Designing a Minibinder Against a Thioesterase

The starting design was a 64-residue minibinder for which the model found no reliable placement on its target, a thioesterase. All structures and binding outcomes described here were predicted by computer, and none was measured in the laboratory.

Target sequence: MKKLNNPFIGGKDYCCFGCAPHNESGLKMEFYEDGDEVVSLWDAPDHFQGYNYILHGGVRATLIDELAAWVVFIKLKTAGYTTKLEVNYSGPVYTNRGKITLRGRLREMKKNIAVVDVDIYDEKDKIVTSGTAEYFTIPERIAVKKMMYPGYENFYQAED

Starting binder sequence: MSDSVELVIQILDHRNYSKEQKLAVLEEAKKNGDVIEFPFGNGALSFTLTEEEFKDLFDYFKSQ

Co-folded model of the target and the binder:
């Protein structure tokens, strides 16, 4: 897997709940590219619990939404807006049990709507969540101007 | 057509606006400083349309 750069860091007013490393209340997600997939390895802290020591279901939905956005950033080379998020919960995620794995991929385009599938695997590689996000994609030139999309090249490290 | 014109068309089509509703959106924008704003769940897009962009949109929707 190749680690992706977060080019939003240092941007004016940037404090995304999903990916900003400086957001004290945020998820601080990091991302990797693995072939056709975008991957995130993430630790579930106790303070994001719903029921005792079980990761809140809404936080799992947020993880899926953020990963799907990075699929759009990387694979479609633009930004978009979430118009639908569907999440199926098939097992628990326990807090403080090690890294869980999110894997996302572009399924299809319905006109300008990106349909992105994201799965969550627990720390033992058991599937515990499946989700589908629909993103209304924005032409890159507009995304750069109005949504601060930094250009897809900035998600990759420069070659030495 | 400009990228703004094309995107306005795509948004209104995605939201299933009728021809009459599309024209009403343009008329309302002219009353509000030539601005169309589209809310989304996690953001909004706002367009300040030029005279040429308005003409292109009116012509396009009237031809439907």
């Amino acid at each position: 897997m190749k680690k992706l750069n977060n080019p939003f860091i240092g941007g004016k007013d940037y404090c995304c709940f999903g990916c900003a490393p400086h957001n004290e209340s945020g998820l601080k997600m990091e991302f990797y590219e693995d072939g056709d997939e975008v991957v995130s390895l993430w630790d579930a802290p106790d303070h994001f619990q719903g029921y005792n020591y079980i990761l809140h279901g809404g936080v799992r939905a947020t993880l899926i939404d953020e990963l799907a956005a990075w699929v759009v950033f990387i694979k479609l080379k633009t930004a978009g807006y979430t118009t639908k998020l569907e999440v199926n919960y098939s097992g628990p995620v326990y807090t403080n049990r090690g890294k869980i794995t999110l894997r996302g991929r572009l399924r299809e385009m319905k006109k300008n709507i990106a349909v992105v599938d994201v799965d969550i695997y627990d720390e033992k590689d058991k599937i515990v969540t499946s989700g589908t996000a629909e993103y209304f994609t924005i032409p890159e030139r507009i995304a750069v101007k109005k949504m601060m999309y930094p250009g897809y090249e900035n998600f990759y490290q420069a070659e030495d | 057509m400009s990228d703004s014109v094309e995107l306005v068309i795509q948004i209104l089509d995605h939201r299933n606006y009728s021809k009459e509703q599309k024209l009403a959106v343009l008329e309302e924008a002219k009353k509000n400083g030539d601005v169309i704003e589209f809310p989304f769940g996690n953001g909004a897009l706002s367009f300040t349309l030029t005279e040429e962009e308005f003409k292109d949109l009116f012509d396009y929707f009237k031809s439907q």

Each variant was made from, and compared with, the best design so far, called the reference. Residues belong to the binder unless identified as the target's.

1. The first variant combined D3E in helix 1, N42D in the loop between the strands, and F47L in strand 2. The original residues had no assignable contacts. Predicted affinity rose, and this became the reference. E3 formed a salt bridge with target R141, D42 packed against target Y81 and hydrogen-bonded to target T82, and L47 grazed target I142. The two carboxylates may have anchored the binder, although no edit was tested alone.

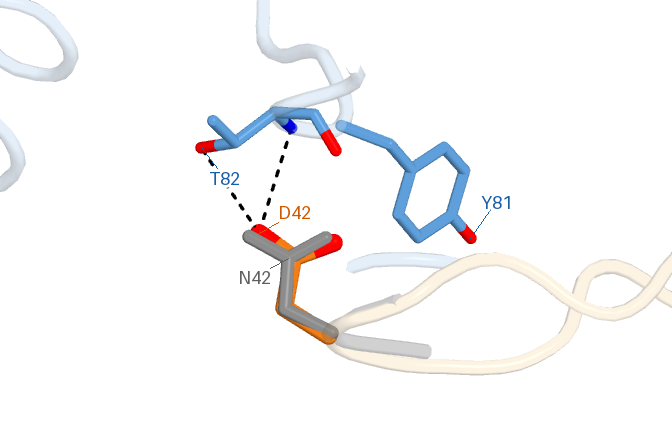
N42D beside target Y81 and T82, with the old side chain gray, the new one orange and target residues blue. Throughout, dashed lines are the polar contacts of just the one model drawn; the description keeps to bonds found in a majority of the models.

2. S4E and Q10A both lay in helix 1, where S4 had brushed target I142 and Q10 had packed against and hydrogen-bonded to target N112. The calculation strongly favored the pair, which was carried forward. E4 added a second salt bridge to target R141 and packed against target I142, while A10 only lightly touched target N112 and F136. F40 reached target I138, though D42 and L45 lost some contacts. The added charge pairing plausibly outweighed the lost hydrogen bond at position 10.

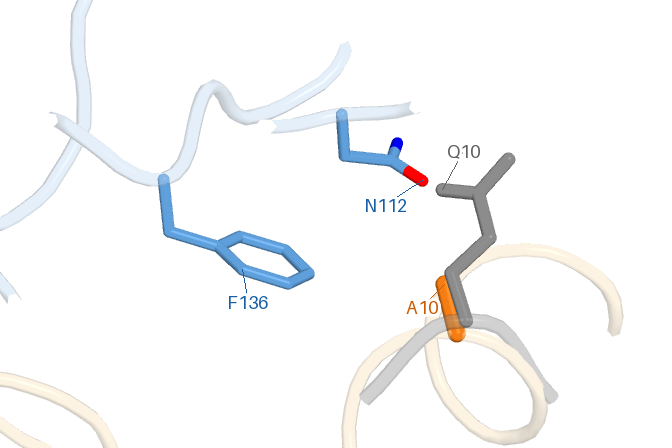
Q10A beside target N112 and F136.

3. E3D shortened a partner of target R141, while A10V and G43A enlarged residues that lightly touched target N112 and F136, and target Y81, respectively. Predicted affinity fell sharply, and the binder had no dependable pose. Aspartate may have been too short for the salt bridge, but either enlargement could also have interfered.

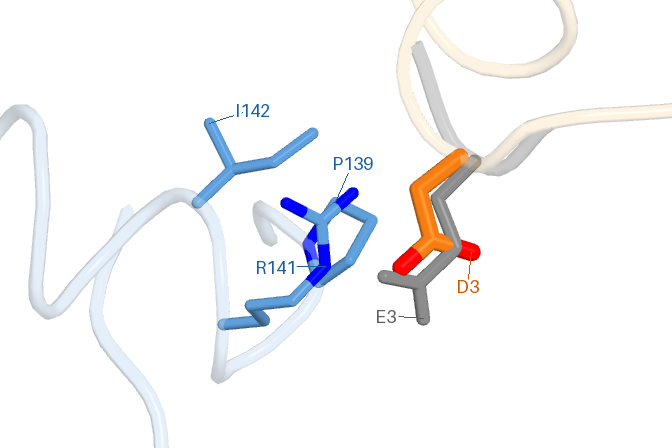
E3D overlaid on the reference pose, with target P139, R141 and I142.

4. F40M replaced a strand 1 ring lying against target Y81, F136 and I138, and G43L replaced the loop glycine near target Y81. The variant was far inferior by the score. Both new residues touched target Y81, and M40 kept target F136, but its contact with target I138 disappeared, as did backbone hydrogen bonds from D42 and A44. Methionine may have packed less well than a ring, or leucine may have strained the turn.

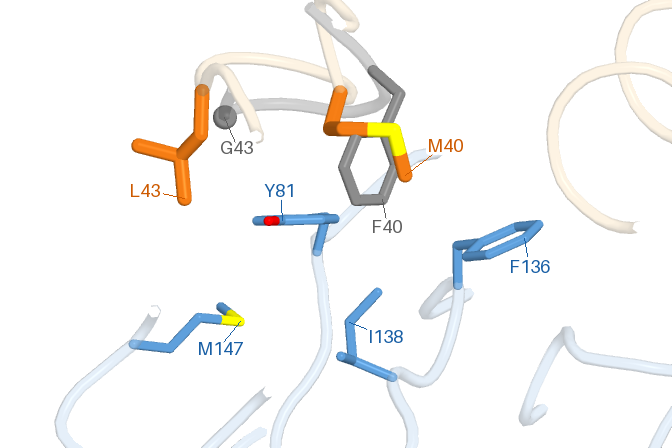
F40M and G43L with target Y81, F136, I138 and M147.

5. A44P altered a strand 2 residue whose backbone hydrogen-bonded to target Y81. The calculation favored it, and it became the reference. P44 itself scarcely touched that tyrosine, but L45 now packed against it. D42 exchanged a backbone-to-backbone hydrogen bond with target T82 for one to the threonine side chain, and no longer lay near the like-charged target D65. Proline probably fixed the turn in a useful shape, offsetting the lost backbone bonds and the loss of F40's contact with target I138.

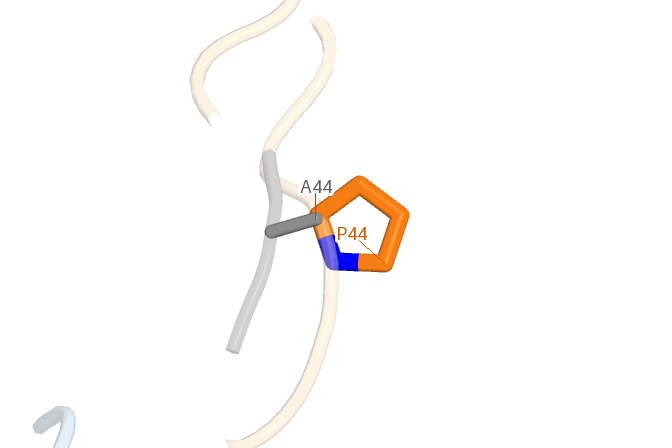
A44P, with no target residue close enough to draw.

6. D13E changed a helix 1 residue without a lasting target contact, and L45I changed one packed against target Y81 and K146. Predicted affinity was essentially unchanged, so the reference stayed. E13 remained free, while I45 kept both contacts and added target I138. Either aliphatic shape seemed to fit here.

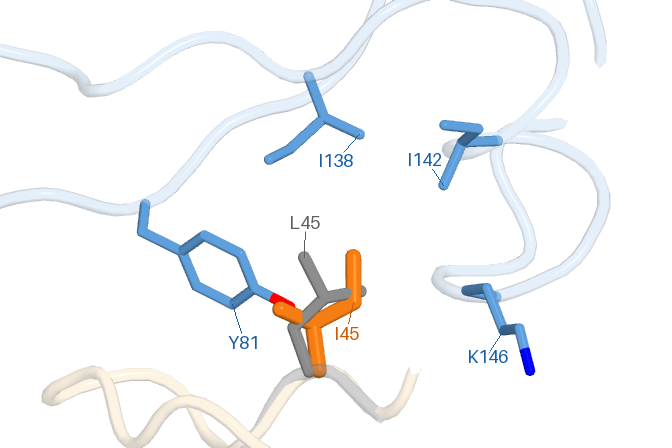
L45I with target Y81, I138, I142 and K146.

7. H14F, R15Q and G41A were introduced together. Only H14, in helix 1, had steadily touched the target, at I113 and F136. The variant scored about level with the reference and was not kept. F14 retained both contacts and added target T83, while Q15 and A41 made none. This patch apparently accepted either ring.

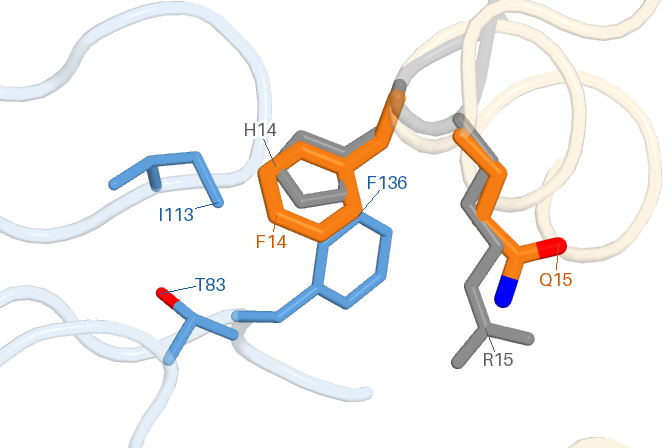
H14F and R15Q with target T83, I113 and F136.

8. I11F and H14Y changed two helix 1 residues resting on target F136, the histidine also touching target I113. Predicted affinity fell, although both rings kept these contacts, Y14 reached target T83, and more contacts appeared elsewhere. The contacts did not explain the decline. Since phenylalanine had been tolerated at 14, the bulk of F11 or the hydroxyl of Y14 was a possible cause.

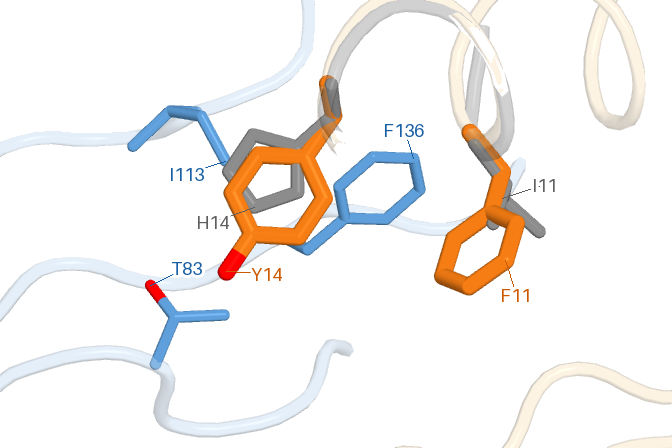
H14Y and I11F with target T83, I113 and F136.

9. Y17K and D34K in loops, and P39K in strand 1, placed lysines at positions with no stable target contact. The calculation strongly disfavored the variant and could not place it with confidence. The edits may have disturbed the binder's fold, or their positive charge may have opposed the target's R141 and K146.

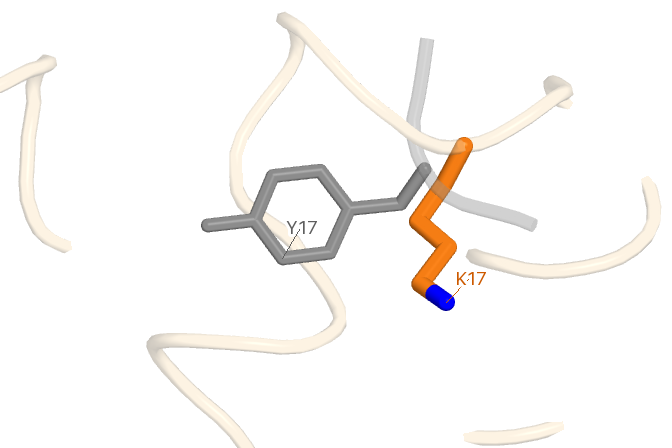
Y17K, with no target residue close enough to draw.

10. H14F, at the contact with target I113 and F136, was combined with E27R in helix 2 and V35T in strand 1, both away from the interface. Predicted affinity dropped steeply. The binder shifted, F14 had no steady contact, and D42 and L45 each lost an interaction. Because variant 7 had tolerated H14F, the distant edits were likelier causes, perhaps acting through the fold.

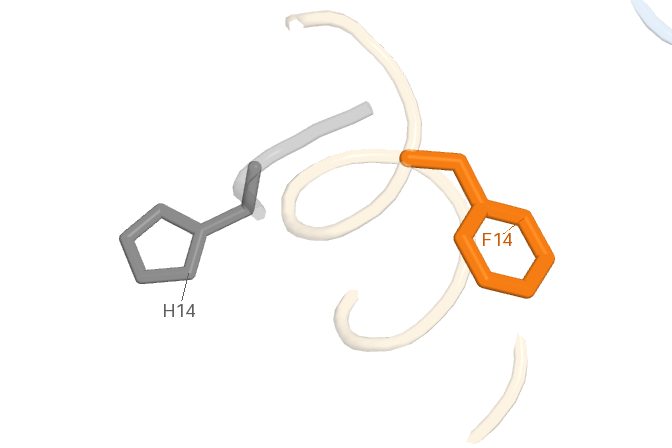
H14F, with the earlier binder overlaid on the variant's pose and no target residue close enough to draw.

11. I11Y, D42Q and L45F enlarged three interface residues. I11 had touched target F136, D42 target Y81 and T82, and L45 target Y81 and K146. The result was much inferior by the score. Y11 kept its contact, and F45 added target I138 and M147. Q42 hydrogen-bonded to target D65 and T82 but lost target Y81 and the bond to the threonine's backbone, while H14 left target I113. The larger side chains may have displaced a close fit.

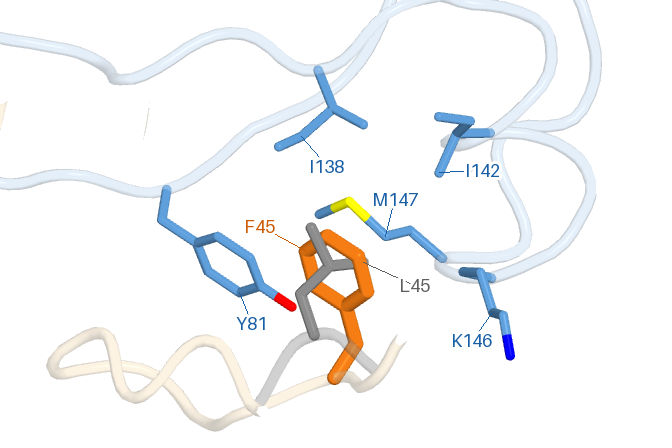
L45F with target Y81, I138, I142, K146 and M147.

12. E4S, L7R and F40H came next. E4 had paired with target R141, L7 in helix 1 had nestled among target F136, I138, P139 and I142, and F40 had rested on target Y81 and F136. Predicted affinity fell greatly, and no reliable pose remained. Removing a salt bridge and making two hydrophobic contacts polar could each have contributed.

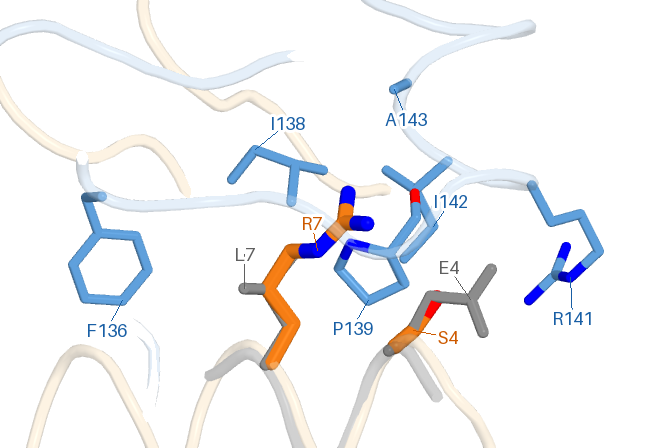
L7R and E4S overlaid on the reference pose, with target F136, I138, P139, R141, I142 and A143.

13. A10Q restored glutamine near target N112, D42Y replaced the aspartate bonded to target T82, and S46T altered a strand 2 residue whose backbone bonded to target K146. The calculation heavily disfavored the combination. Q10 regained its hydrogen bond and T46 kept the backbone bond. Y42 bonded to target D65 and T82 but, like Q42, missed the threonine's backbone, suggesting that the compact aspartate fitted this loop better.

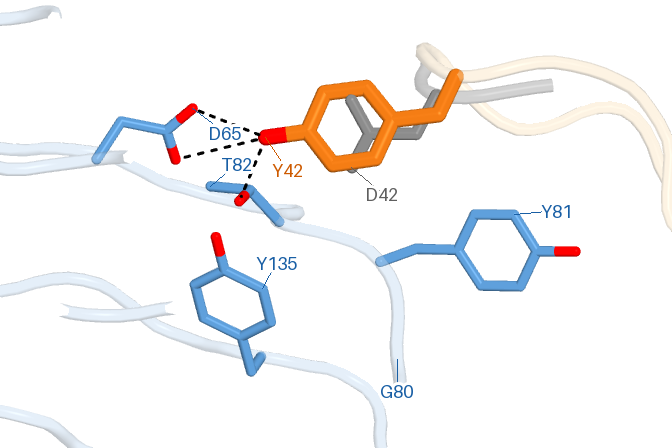
D42Y with target D65, G80, Y81, T82 and Y135.

14. N16L changed a loop residue just after helix 1 that had no persistent target contact. Predicted affinity fell markedly. L16 made no contact either, yet L45 left target Y81, and D42 traded its bond to the side chain of target T82 for a backbone one and approached target D65. Asparagine often stabilizes turns, so the effect may have traveled through the binder's structure.

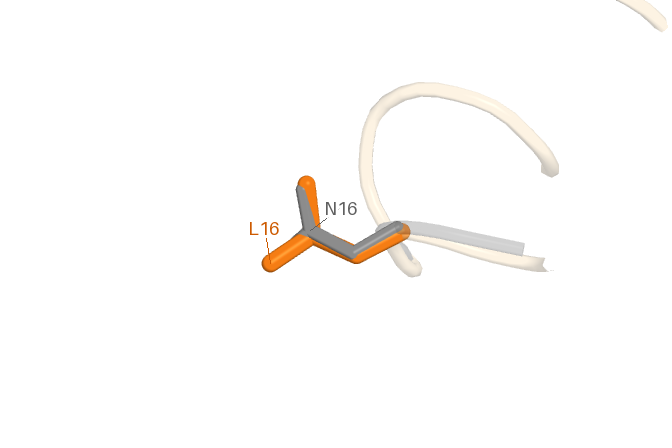
N16L, with no target residue close enough to draw.

15. E4K reversed a charge facing target R141, and F40A removed the ring lying on target Y81 and F136. The variant was far inferior by the score and lacked a trustworthy pose. Charge repulsion and a gap in the hydrophobic packing were both plausible causes.

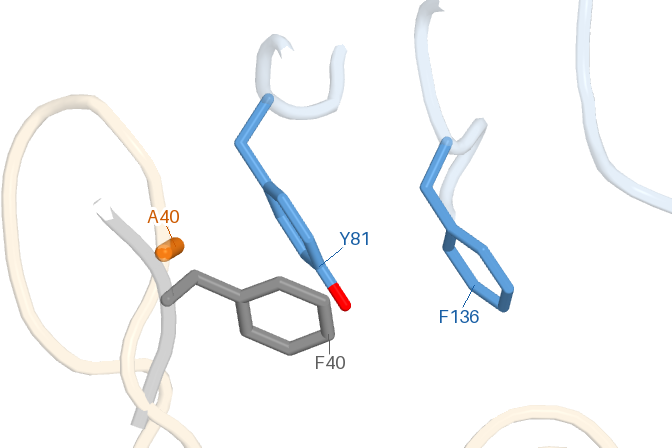
F40A with target Y81 and F136.

16. S63A changed a helix 3 residue that did not engage the target. Predicted affinity held about steady, and the reference stayed. Alanine also made no contact, as expected near a terminus outside the interface.

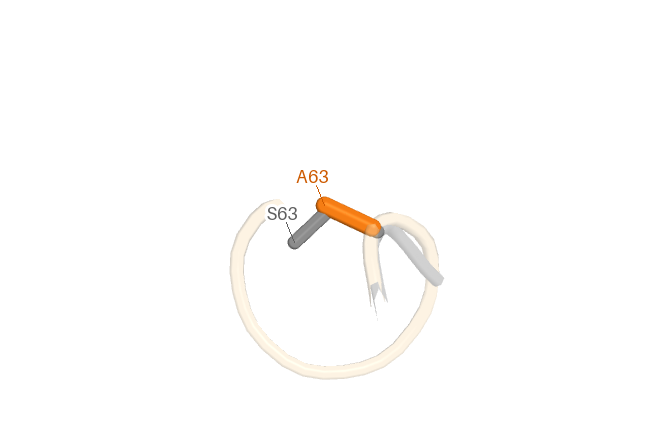
S63A, with no target residue close enough to draw.

17. F40Y and L45D altered two residues flanking target Y81, which also touched target F136 and K146, respectively. The calculation disfavored them by a wide margin. Neither new residue held a contact, and D42 lost its hydrogen bonds to target T82. Although a target lysine was nearby, position 45 seemed to need nonpolar packing. The added hydroxyl at 40 may also have fitted poorly.

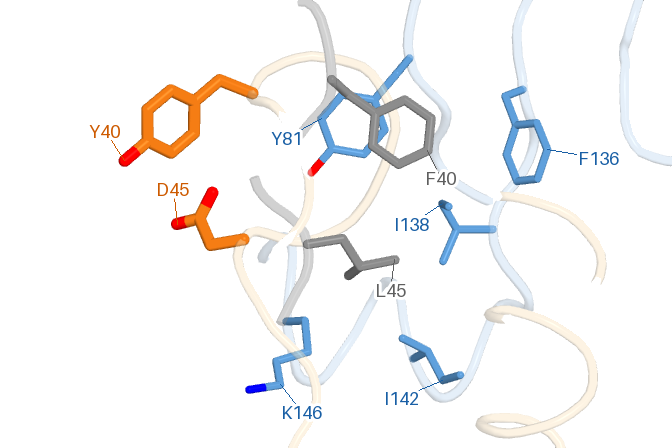
L45D and F40Y with target Y81, F136, I138, I142 and K146.

18. E3I removed a partner of target R141, L7K put a charge in the hydrophobic patch around target I138, and L47W enlarged a residue grazing target I142. Predicted affinity fell sharply, leaving the placement uncertain. As with arginine, burying lysine at 7 was probably costly, though the other edits could have shared responsibility.

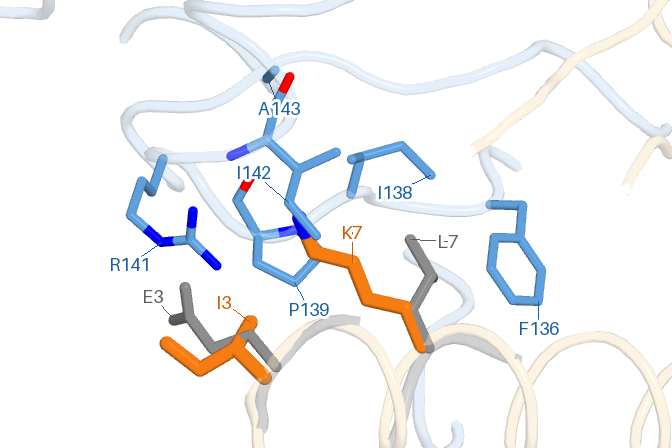
L7K and E3I overlaid on the reference pose, with target F136, I138, P139, R141, I142 and A143.

19. D13E was tested alone, at a helix 1 position with no steady target partner. The score hardly moved, and the edit was not kept. E13 made no contact, and this result implied that L45I in variant 6 had also been roughly neutral.

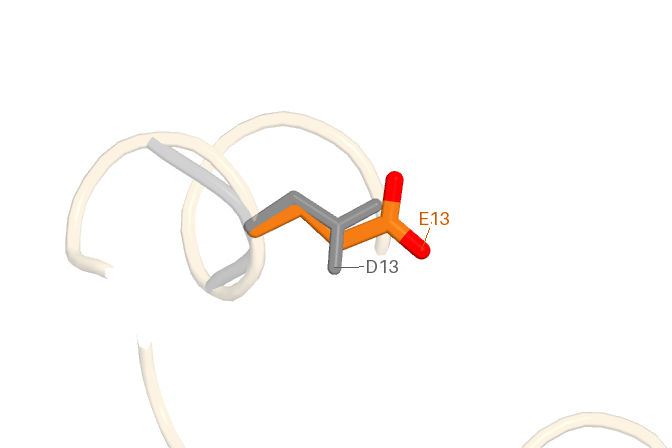
D13E, with no target residue close enough to draw.

The best design overall was variant 5, carrying D3E, S4E, Q10A, N42D, A44P and F47L. It was far superior to the start by the score and had a confidently predicted interface.

Final binder sequence: MSEEVELVIAILDHRNYSKEQKLAVLEEAKKNGDVIEFPFGDGPLSLTLTEEEFKDLFDYFKSQ

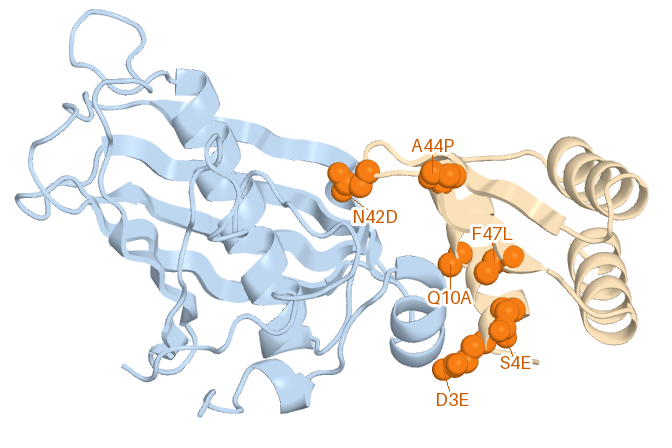
The final complex, with the target pale blue, the binder pale orange and side chains that differ from the start as orange spheres.

Against this target, the predictions favored a hydrophobic center with polar anchors on either side. At one edge, glutamates at 3 and 4 paired with target R141. In the center, L7 covered target F136, I138, P139 and I142, while I11, a ring at 14 and F40 gathered around target F136. Target Y81 was met by F40 and by leucine or isoleucine at 45. At the other edge, D42 hydrogen-bonded to target T82, apparently helped by proline at 44, and the backbone of S46 bonded to target K146.

The calculation disfavored variants with charges at 7 or 45, without glutamate at 3 or 4, with aromatic rings at 11, or with replacements for F40, D42 or G43, although all these edits came in combinations. Extra contacts alone did not raise predicted affinity, and positions outside the interface were not always free to change: 13 and 63 tolerated conservative edits, whereas the predictions clearly favored asparagine over leucine at 16.